The target was a bacterial putative pterin-4-alpha-carbinolamine dehydratase.

Target sequence: MSKQAVLLDEAARQSLYSSCPAWTIASDGLVREWRFHSFVEAFGFMTQVALLAERANHHPEWSNVYNRVTIRLTTHDLGGLSSRDAELAQAIDSLSPTT

Starting nanobody, numbered sequentially along the chain: QVQLVESGGGLVQAGGSLRLSCAASGFTVRYYPVGWYRQAPGKQRELVAAIYADGTTKYGDSVKGRFTISRGNAKNTVYLQMNSLSVEDTAVYYCARETKVTDSDGRVTPEYYWGQGTQVTVSS

The two are predicted to dock like this:
């Protein structure tokens, strides 16, 4: 059974600053940017993220320009930043940048 | 393309007020730290005020209580209200967006996008 998403309260948001320090935490979402050595490296990373997103049934808003990847996580159904966003951000952070 | 355009500078008498605007395009201001910096002739560029994605703010010691940073999300614009100005506030004021960027080695470093600046001159 999938874990039900809930909007993060203030305590949970404060925890994100320590658990997801590379993400920018906004009221309605999380944003992070990467720069790789090449397009192939960036695309490989995006492929890994796509697998994580599909497993979580939670998909980012993202873009790629050459060697840069920008990922935004938000929960449209709840209109804000939820536990699903935080969990996917942590999963993405567990990827090695080059693996 | 990320752009930041400052406006609202000018000549003002000591004790007066100015409001600076930083119009942003190519990104949404509430998702990134955006700040005001200033550089007086012969001096290093210094932080004046910053507003972070979560809405928290930071001020340089010399401007606390006199300057207020805010943002208007509908206009995608960051503001600096400057009150009780003195001649020591004379400088070019720059708007900048800070971006944390992770490289291939996992290192997180800041990158900045700068505006062109607006002159503020405080006369006695």

No experiment stands behind these structures or binding outcomes; all are predictions.

## Variant 1

The mutation modeled here was p.Lys100Pro, and it appeared to leave binding about unchanged. In the binder's CDR3, Lys100 had hydrogen-bonded to the backbone of target Pro21, whereas proline only grazed target Ala22, Thr24 and Glu33. That bond seemed dispensable in this setting, but the starting design remained the running best.

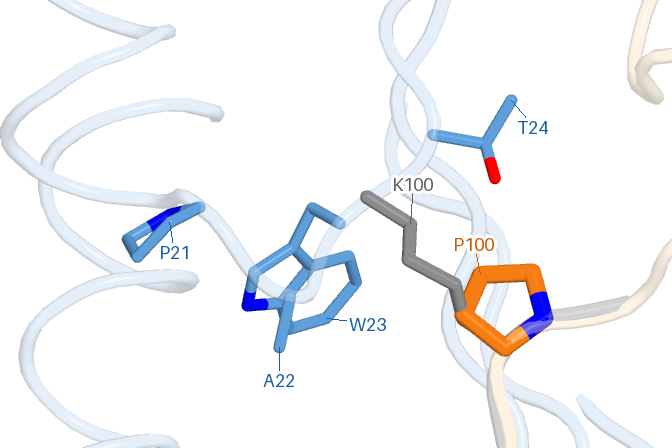
Close-up of p.Lys100Pro, with the old side chain gray, the new one orange, and target Pro21, Ala22, Trp23 and Thr24 blue. The close-ups each come from a single predicted structure, whose polar contacts are dashed; the text goes by what most predictions agree on, which may be fewer bonds.

## Variant 2

Applied together in CDR3, p.Thr102Val and p.Asp103Leu yielded a far looser predicted binder. Thr102 had hydrogen-bonded to target Arg32, rested against Arg32 and Trp34, and paired its backbone with Glu33 and Arg35. Binder Asp103 had only brushed the target. The variant could not be placed reliably, and the two effects could not be separated.

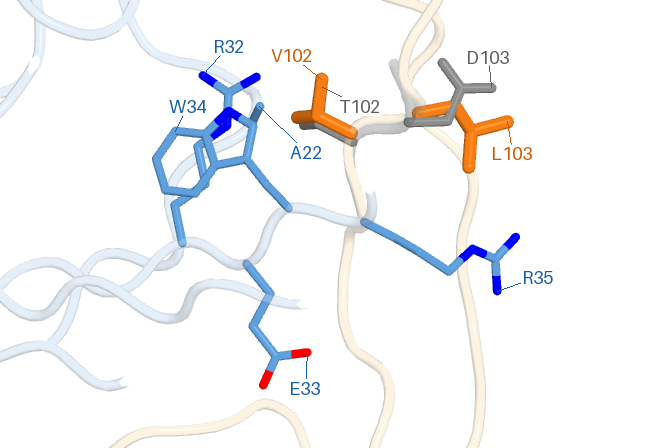
Mutations p.Thr102Val and p.Asp103Leu with target Arg32, Glu33, Trp34 and Arg35.

## Variant 3

The p.Ser104Ala variant looked like a better binder in the prediction and became the running best. This CDR3 serine had hydrogen-bonded to target His37 and Glu41. Alanine gave up those bonds, kept the backbone pairing with target Arg35, and settled against Phe36 and His37. A small nonpolar group probably suited those rings better than a hydroxyl, which is costly to strip of water.

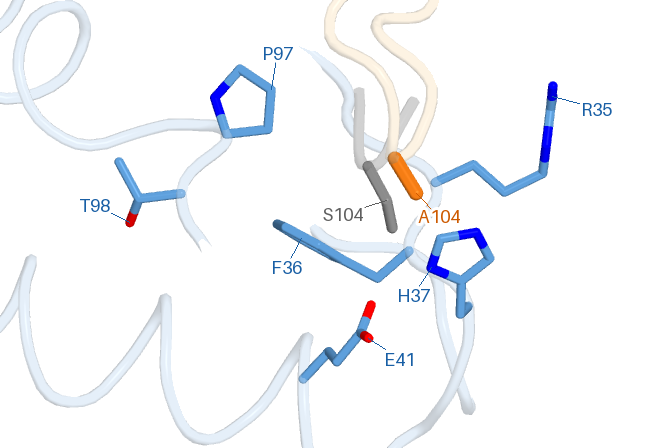
Mutation p.Ser104Ala with target Arg35, Phe36, His37 and Glu41.

## Variant 4

The binder with p.Ala53Ile and p.Lys100Trp was a far weaker predicted hit than the running best. Ala53 in CDR2 had sat against target Ala26, while binder Lys100 had hydrogen-bonded to the target backbone at Pro21 and Trp23. No dependable binding geometry emerged. Either larger side chain might have crowded the interface.

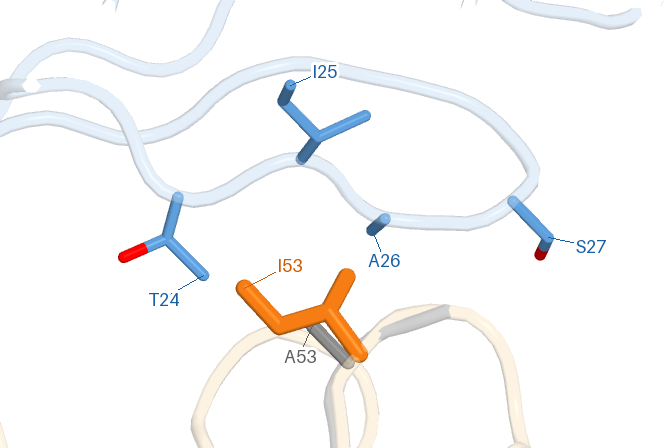
Mutation p.Ala53Ile, laid onto the earlier design's pose, with target Thr24, Ile25, Ala26 and Ser27.

## Variant 5

Predicted affinity for the variant with p.Val101Tyr and p.Ala104Trp went down sharply. In CDR3, Val101 had lain against target Trp34 and Arg35, and binder Ala104 against target Phe36 and His37. The new complex was too uncertain to interpret, though large aromatics plausibly lacked room where the two backbones ran so close.

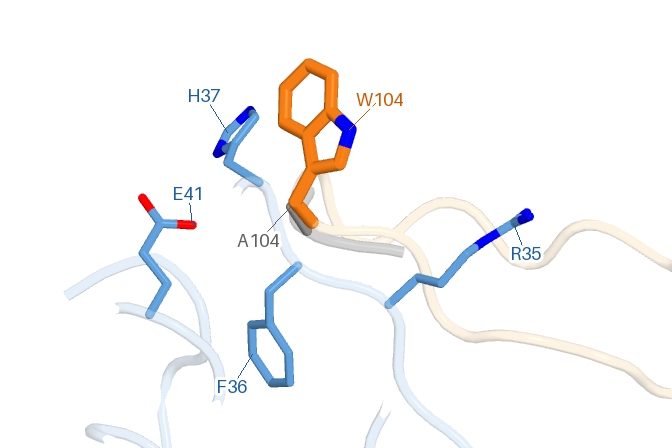
Mutation p.Ala104Trp with target Arg35, Phe36, His37 and Glu41.

## Variant 6

The p.Thr102Ile variant was expected to bind far more weakly than the running best. Isoleucine retained threonine's branched shape but added bulk and had no hydroxyl to hydrogen-bond with target Arg32. Either difference could have mattered, and there was no trustworthy placement to tell them apart.

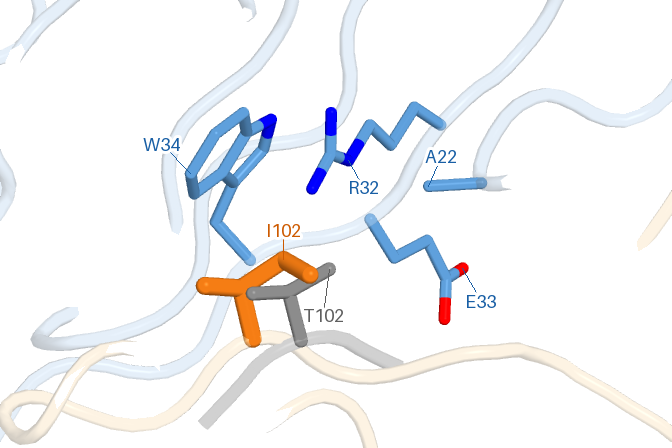
Mutation p.Thr102Ile with target Ala22, Arg32, Glu33 and Trp34.

## Variant 7

Modeled next was p.Thr102Asn, which appeared to impair binding severely. No reliable arrangement replaced threonine's contacts with target Arg32 through Arg35. Asparagine can form hydrogen bonds, so polarity alone seemed insufficient. Threonine's branching, which favors an extended backbone, may also have helped the loop pair with the target strand.

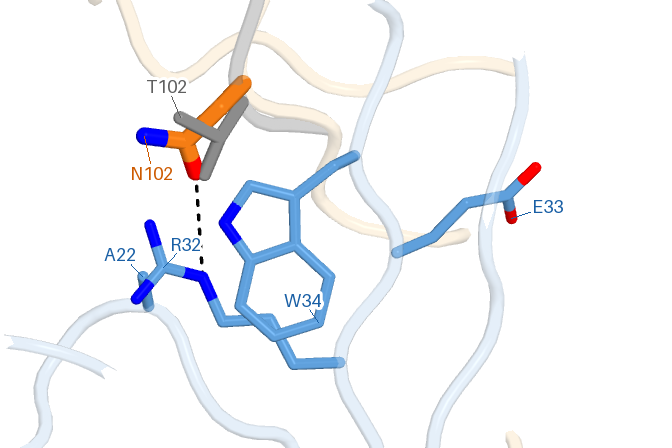
Mutation p.Thr102Asn with target Ala22, Arg32, Glu33 and Trp34.

## Variant 8

Applied to CDR3, p.Glu111Trp yielded a much looser computed binder. Glutamate had formed salt bridges with target Arg35 and Arg68, while tryptophan merely skimmed Arg35. Binder Lys100 gained contact with target Ala22, but binder Val101 lost contact with target Trp34. Removing the charge that complemented the arginines was the likeliest cause.

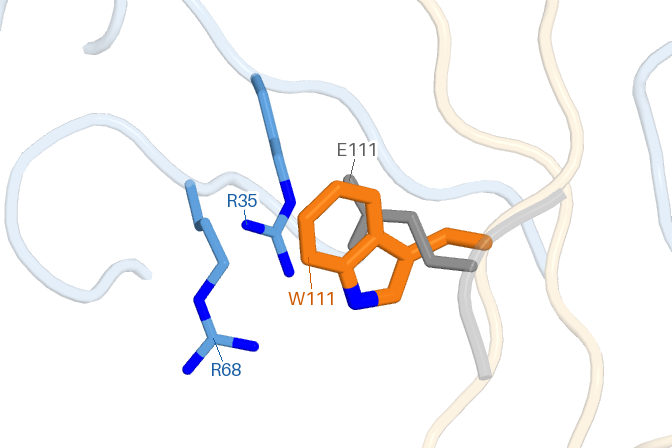
Mutation p.Glu111Trp with target Arg35 and Arg68.

## Variant 9

The p.Thr102Asp variant was predicted to be a far worse binder than the running best. An acid could in principle have replaced threonine's hydrogen bond to target Arg32 with a salt bridge, but no credible complex emerged. As with asparagine, a polar group without threonine's shape seemed inadequate.

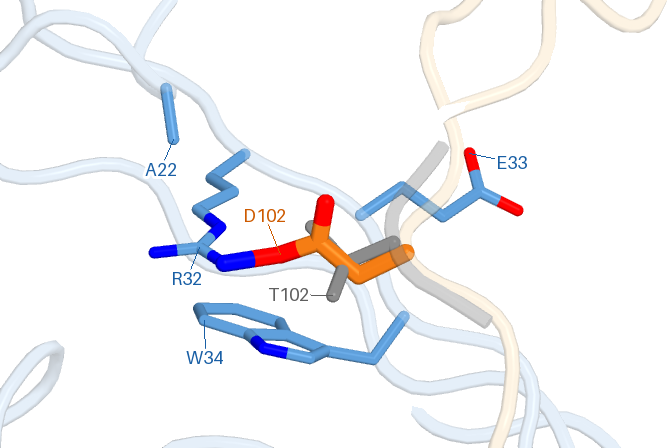
Mutation p.Thr102Asp with target Ala22, Arg32, Glu33 and Trp34.

## Variant 10

The binder with p.Thr99His was a weaker predicted hit than the running best. Its CDR3 threonine had fitted against target Glu33, which histidine hardly reached. The ring was probably a poorer fit there than the compact threonine.

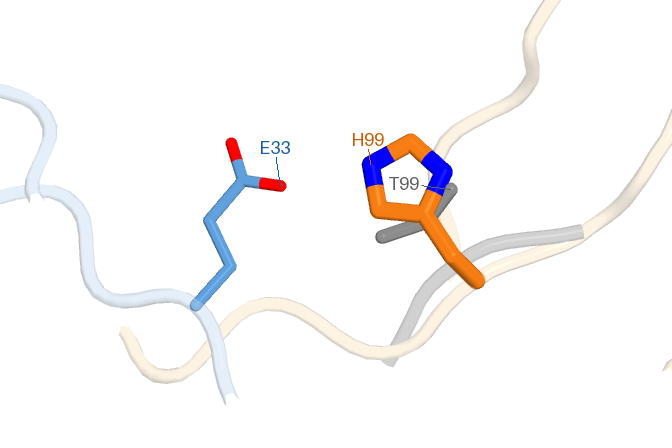
Mutation p.Thr99His with target Glu33.

## Variant 11

Predicted affinity for the p.Arg30Ser variant went up greatly, making it the running best. Arg30 in CDR1 had formed a salt bridge with target Asp28 but also lay near the positive target Arg72. Serine made only faint contact with target Ala26. Relief from charge repulsion apparently outweighed the lost bridge, a reminder to check every charge around an ion pair.

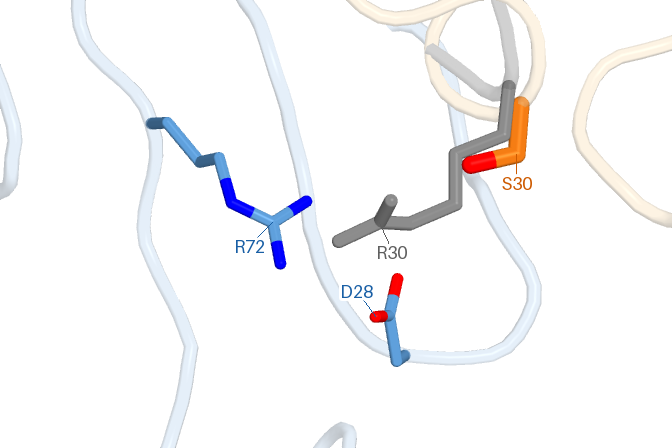
Mutation p.Arg30Ser with target Asp28 and Arg72.

## Variant 12

The variant with p.Thr99Tyr and p.Glu111Thr was expected to show far weaker binding than the running best. Tyrosine preserved contact with target Glu33, but binder Thr111 lost the salt bridges to target Arg35 and Arg68. Binder Arg97 also lost its bridge to target Glu33, and binder Lys100 its bond to target Trp23, although binder Tyr31 gained contact with target Ala26. The missing acid was a reasonable suspect, but tyrosine's share was unknown.

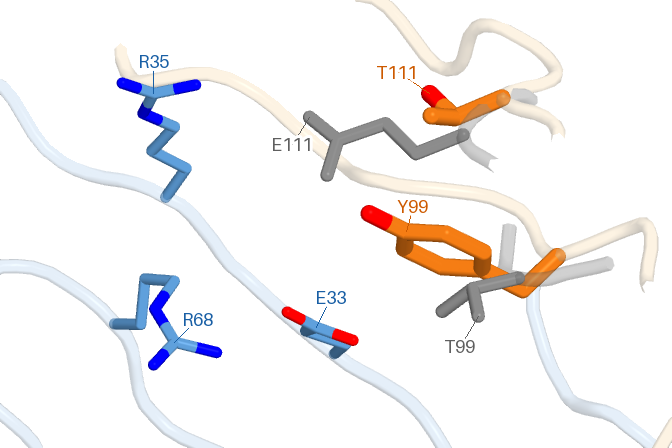
Mutations p.Thr99Tyr and p.Glu111Thr with target Glu33, Arg35 and Arg68.

## Variant 13

Modeled together in CDR3, p.Gly106Ile and p.Val108Leu appeared to impair binding badly. Isoleucine reached target Pro97 where glycine had made no lasting contact, and leucine firmed up valine's marginal contact with target Ala22. Meanwhile, binder Thr99 came away from target Glu33. These contacts did not explain so large a drop, though the loop may have needed glycine's flexibility.

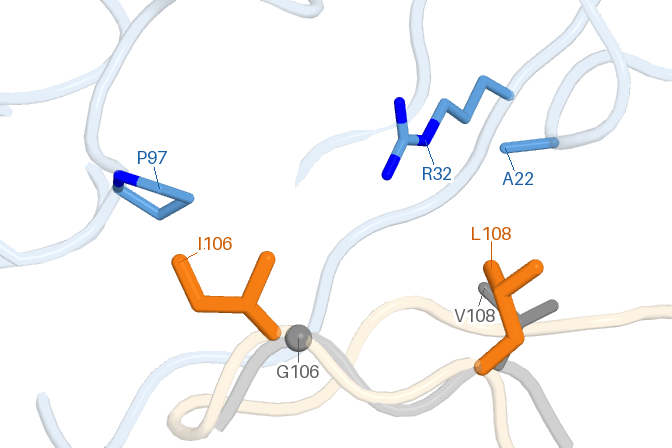
Mutations p.Gly106Ile and p.Val108Leu with target Ala22, Arg32 and Pro97.

## Variant 14

Applying p.Tyr32Asn and p.Lys100Thr yielded a far looser predicted binder. Tyr32 in CDR1 had leaned on target Val31 and hydrogen-bonded to Glu33, while binder Lys100 had bonded to the target backbone. The variant had no convincing bound position. The earlier tolerance of proline at position 100 pointed toward the lost tyrosine, without isolating it.

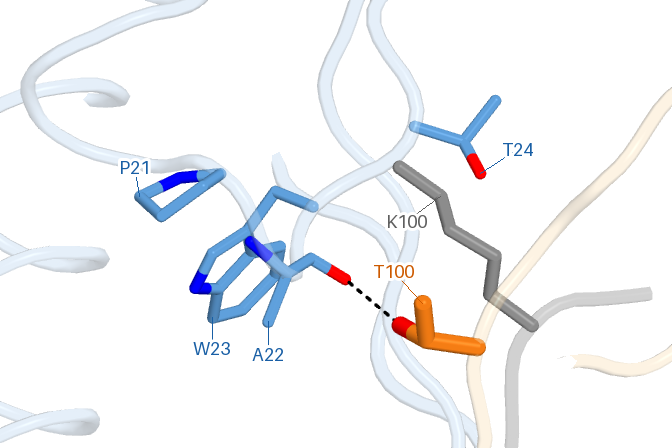
Mutation p.Lys100Thr with target Pro21, Ala22, Trp23 and Thr24.

## Variant 15

The variant with p.Pro33Asp and p.Glu98Arg looked like a better binder in the model, and both mutations entered the running best. Position 33 in CDR1 only brushed target Thr24 before and after, and position 98 in CDR3 had no persistent target contact either way. Binder Val101 traded contact with target Arg35 for Glu33. Direct contacts did not explain the gain, which might have reflected a change in loop shape.

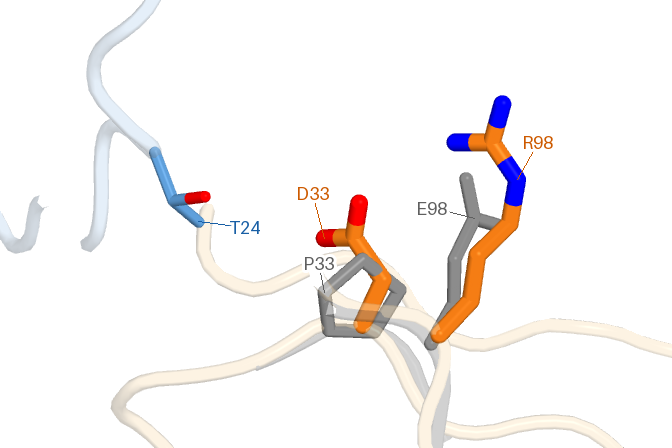
Mutations p.Pro33Asp and p.Glu98Arg with target Thr24.

## Variant 16

The binder with p.Tyr31Met was a weaker computed hit than the running best. This CDR1 tyrosine had rested on target Val31 and Arg72 and hydrogen-bonded to the latter. Methionine touched both, plus target Ala26 and Gly29, but lacked the bond. Broader contact apparently did not replace the ring and its hydroxyl.

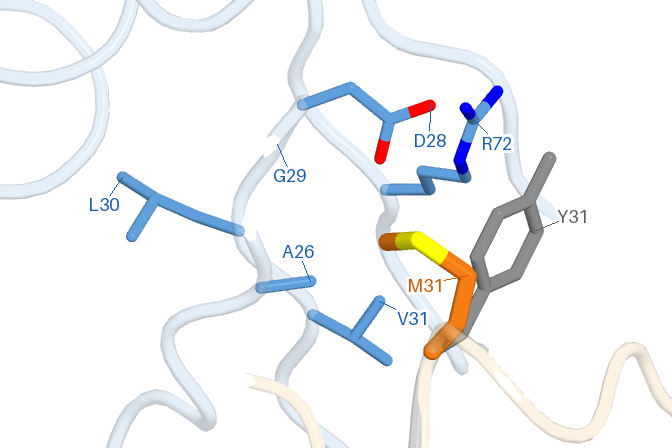
Mutation p.Tyr31Met with target Ala26, Gly29, Val31 and Arg72.

## Variant 17

Predicted affinity with p.Thr57Leu and p.Asp105Ser stayed about the same, and neither was kept. Position 57 in CDR2 made no stable target contact with either side chain. In CDR3, serine lost only aspartate's glancing contacts with the target's His37 and Thr99, so both sites seemed peripheral.

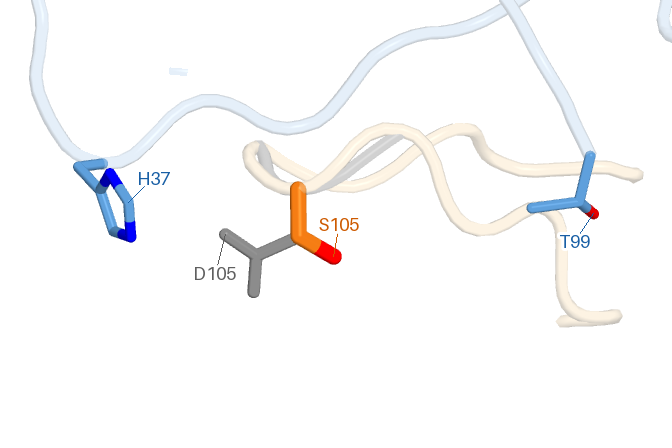
Mutation p.Asp105Ser with target residues His37 and Thr99.

## Variant 18

Retried on the updated running best, p.Thr102Asp was expected to bind far more weakly. This time aspartate formed a salt bridge with target Arg32, keeping the backbone bonds to Glu33 and Arg35 and the contact with Trp34. However, binder Tyr31 lost contact with target Val31, and binder Lys100 its bond to target Trp23. Accommodating the acid may have disturbed the fit elsewhere.

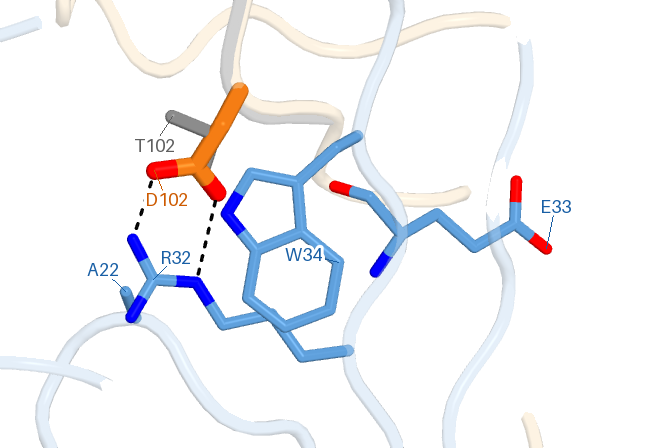
Mutation p.Thr102Asp with target Ala22, Arg32, Glu33 and Trp34.

## What the predictions favored

The overall best was variant 15, carrying p.Arg30Ser, p.Pro33Asp, p.Glu98Arg and p.Ser104Ala. It had a confidently modeled interface and far better predicted binding than the start.

Final sequence: QVQLVESGGGLVQAGGSLRLSCAASGFTVSYYDVGWYRQAPGKQRELVAAIYADGTTKYGDSVKGRFTISRGNAKNTVYLQMNSLSVEDTAVYYCARRTKVTDADGRVTPEYYWGQGTQVTVSS

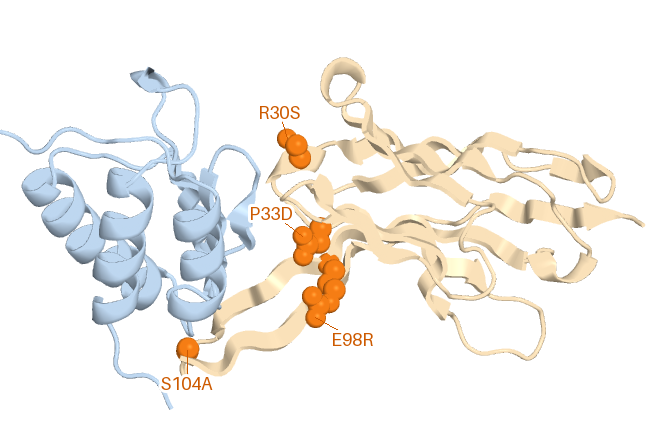
The whole final complex, with the target pale blue, the binder pale orange, and side chains differing from the start as orange spheres.

The predictions favored a CDR3 that paired its backbone with target Glu33 and Arg35 and carried compact side chains: Thr99, Val101, Ala104 and especially Thr102. They also favored binder Glu111 opposite target Arg35 and Arg68. In CDR1, they preferred a small neutral residue at 30, with Tyr31 and Tyr32 covering target Val31 and hydrogen-bonding to target Arg72 and Glu33, respectively. Binder Ala53 and Asp54 added backbone bonds, and binder Arg97 a salt bridge to target Glu33. Binder Asp33 and Arg98 were supported only as a pair.

On the binder, the predictions argued against placing positive charge near target Arg72, removing the acid at 111, or replacing Thr102, even to gain a salt bridge. Added bulk at 53, 100, 101, 104, 106 and 108 also looked risky, although that evidence came only from paired mutations.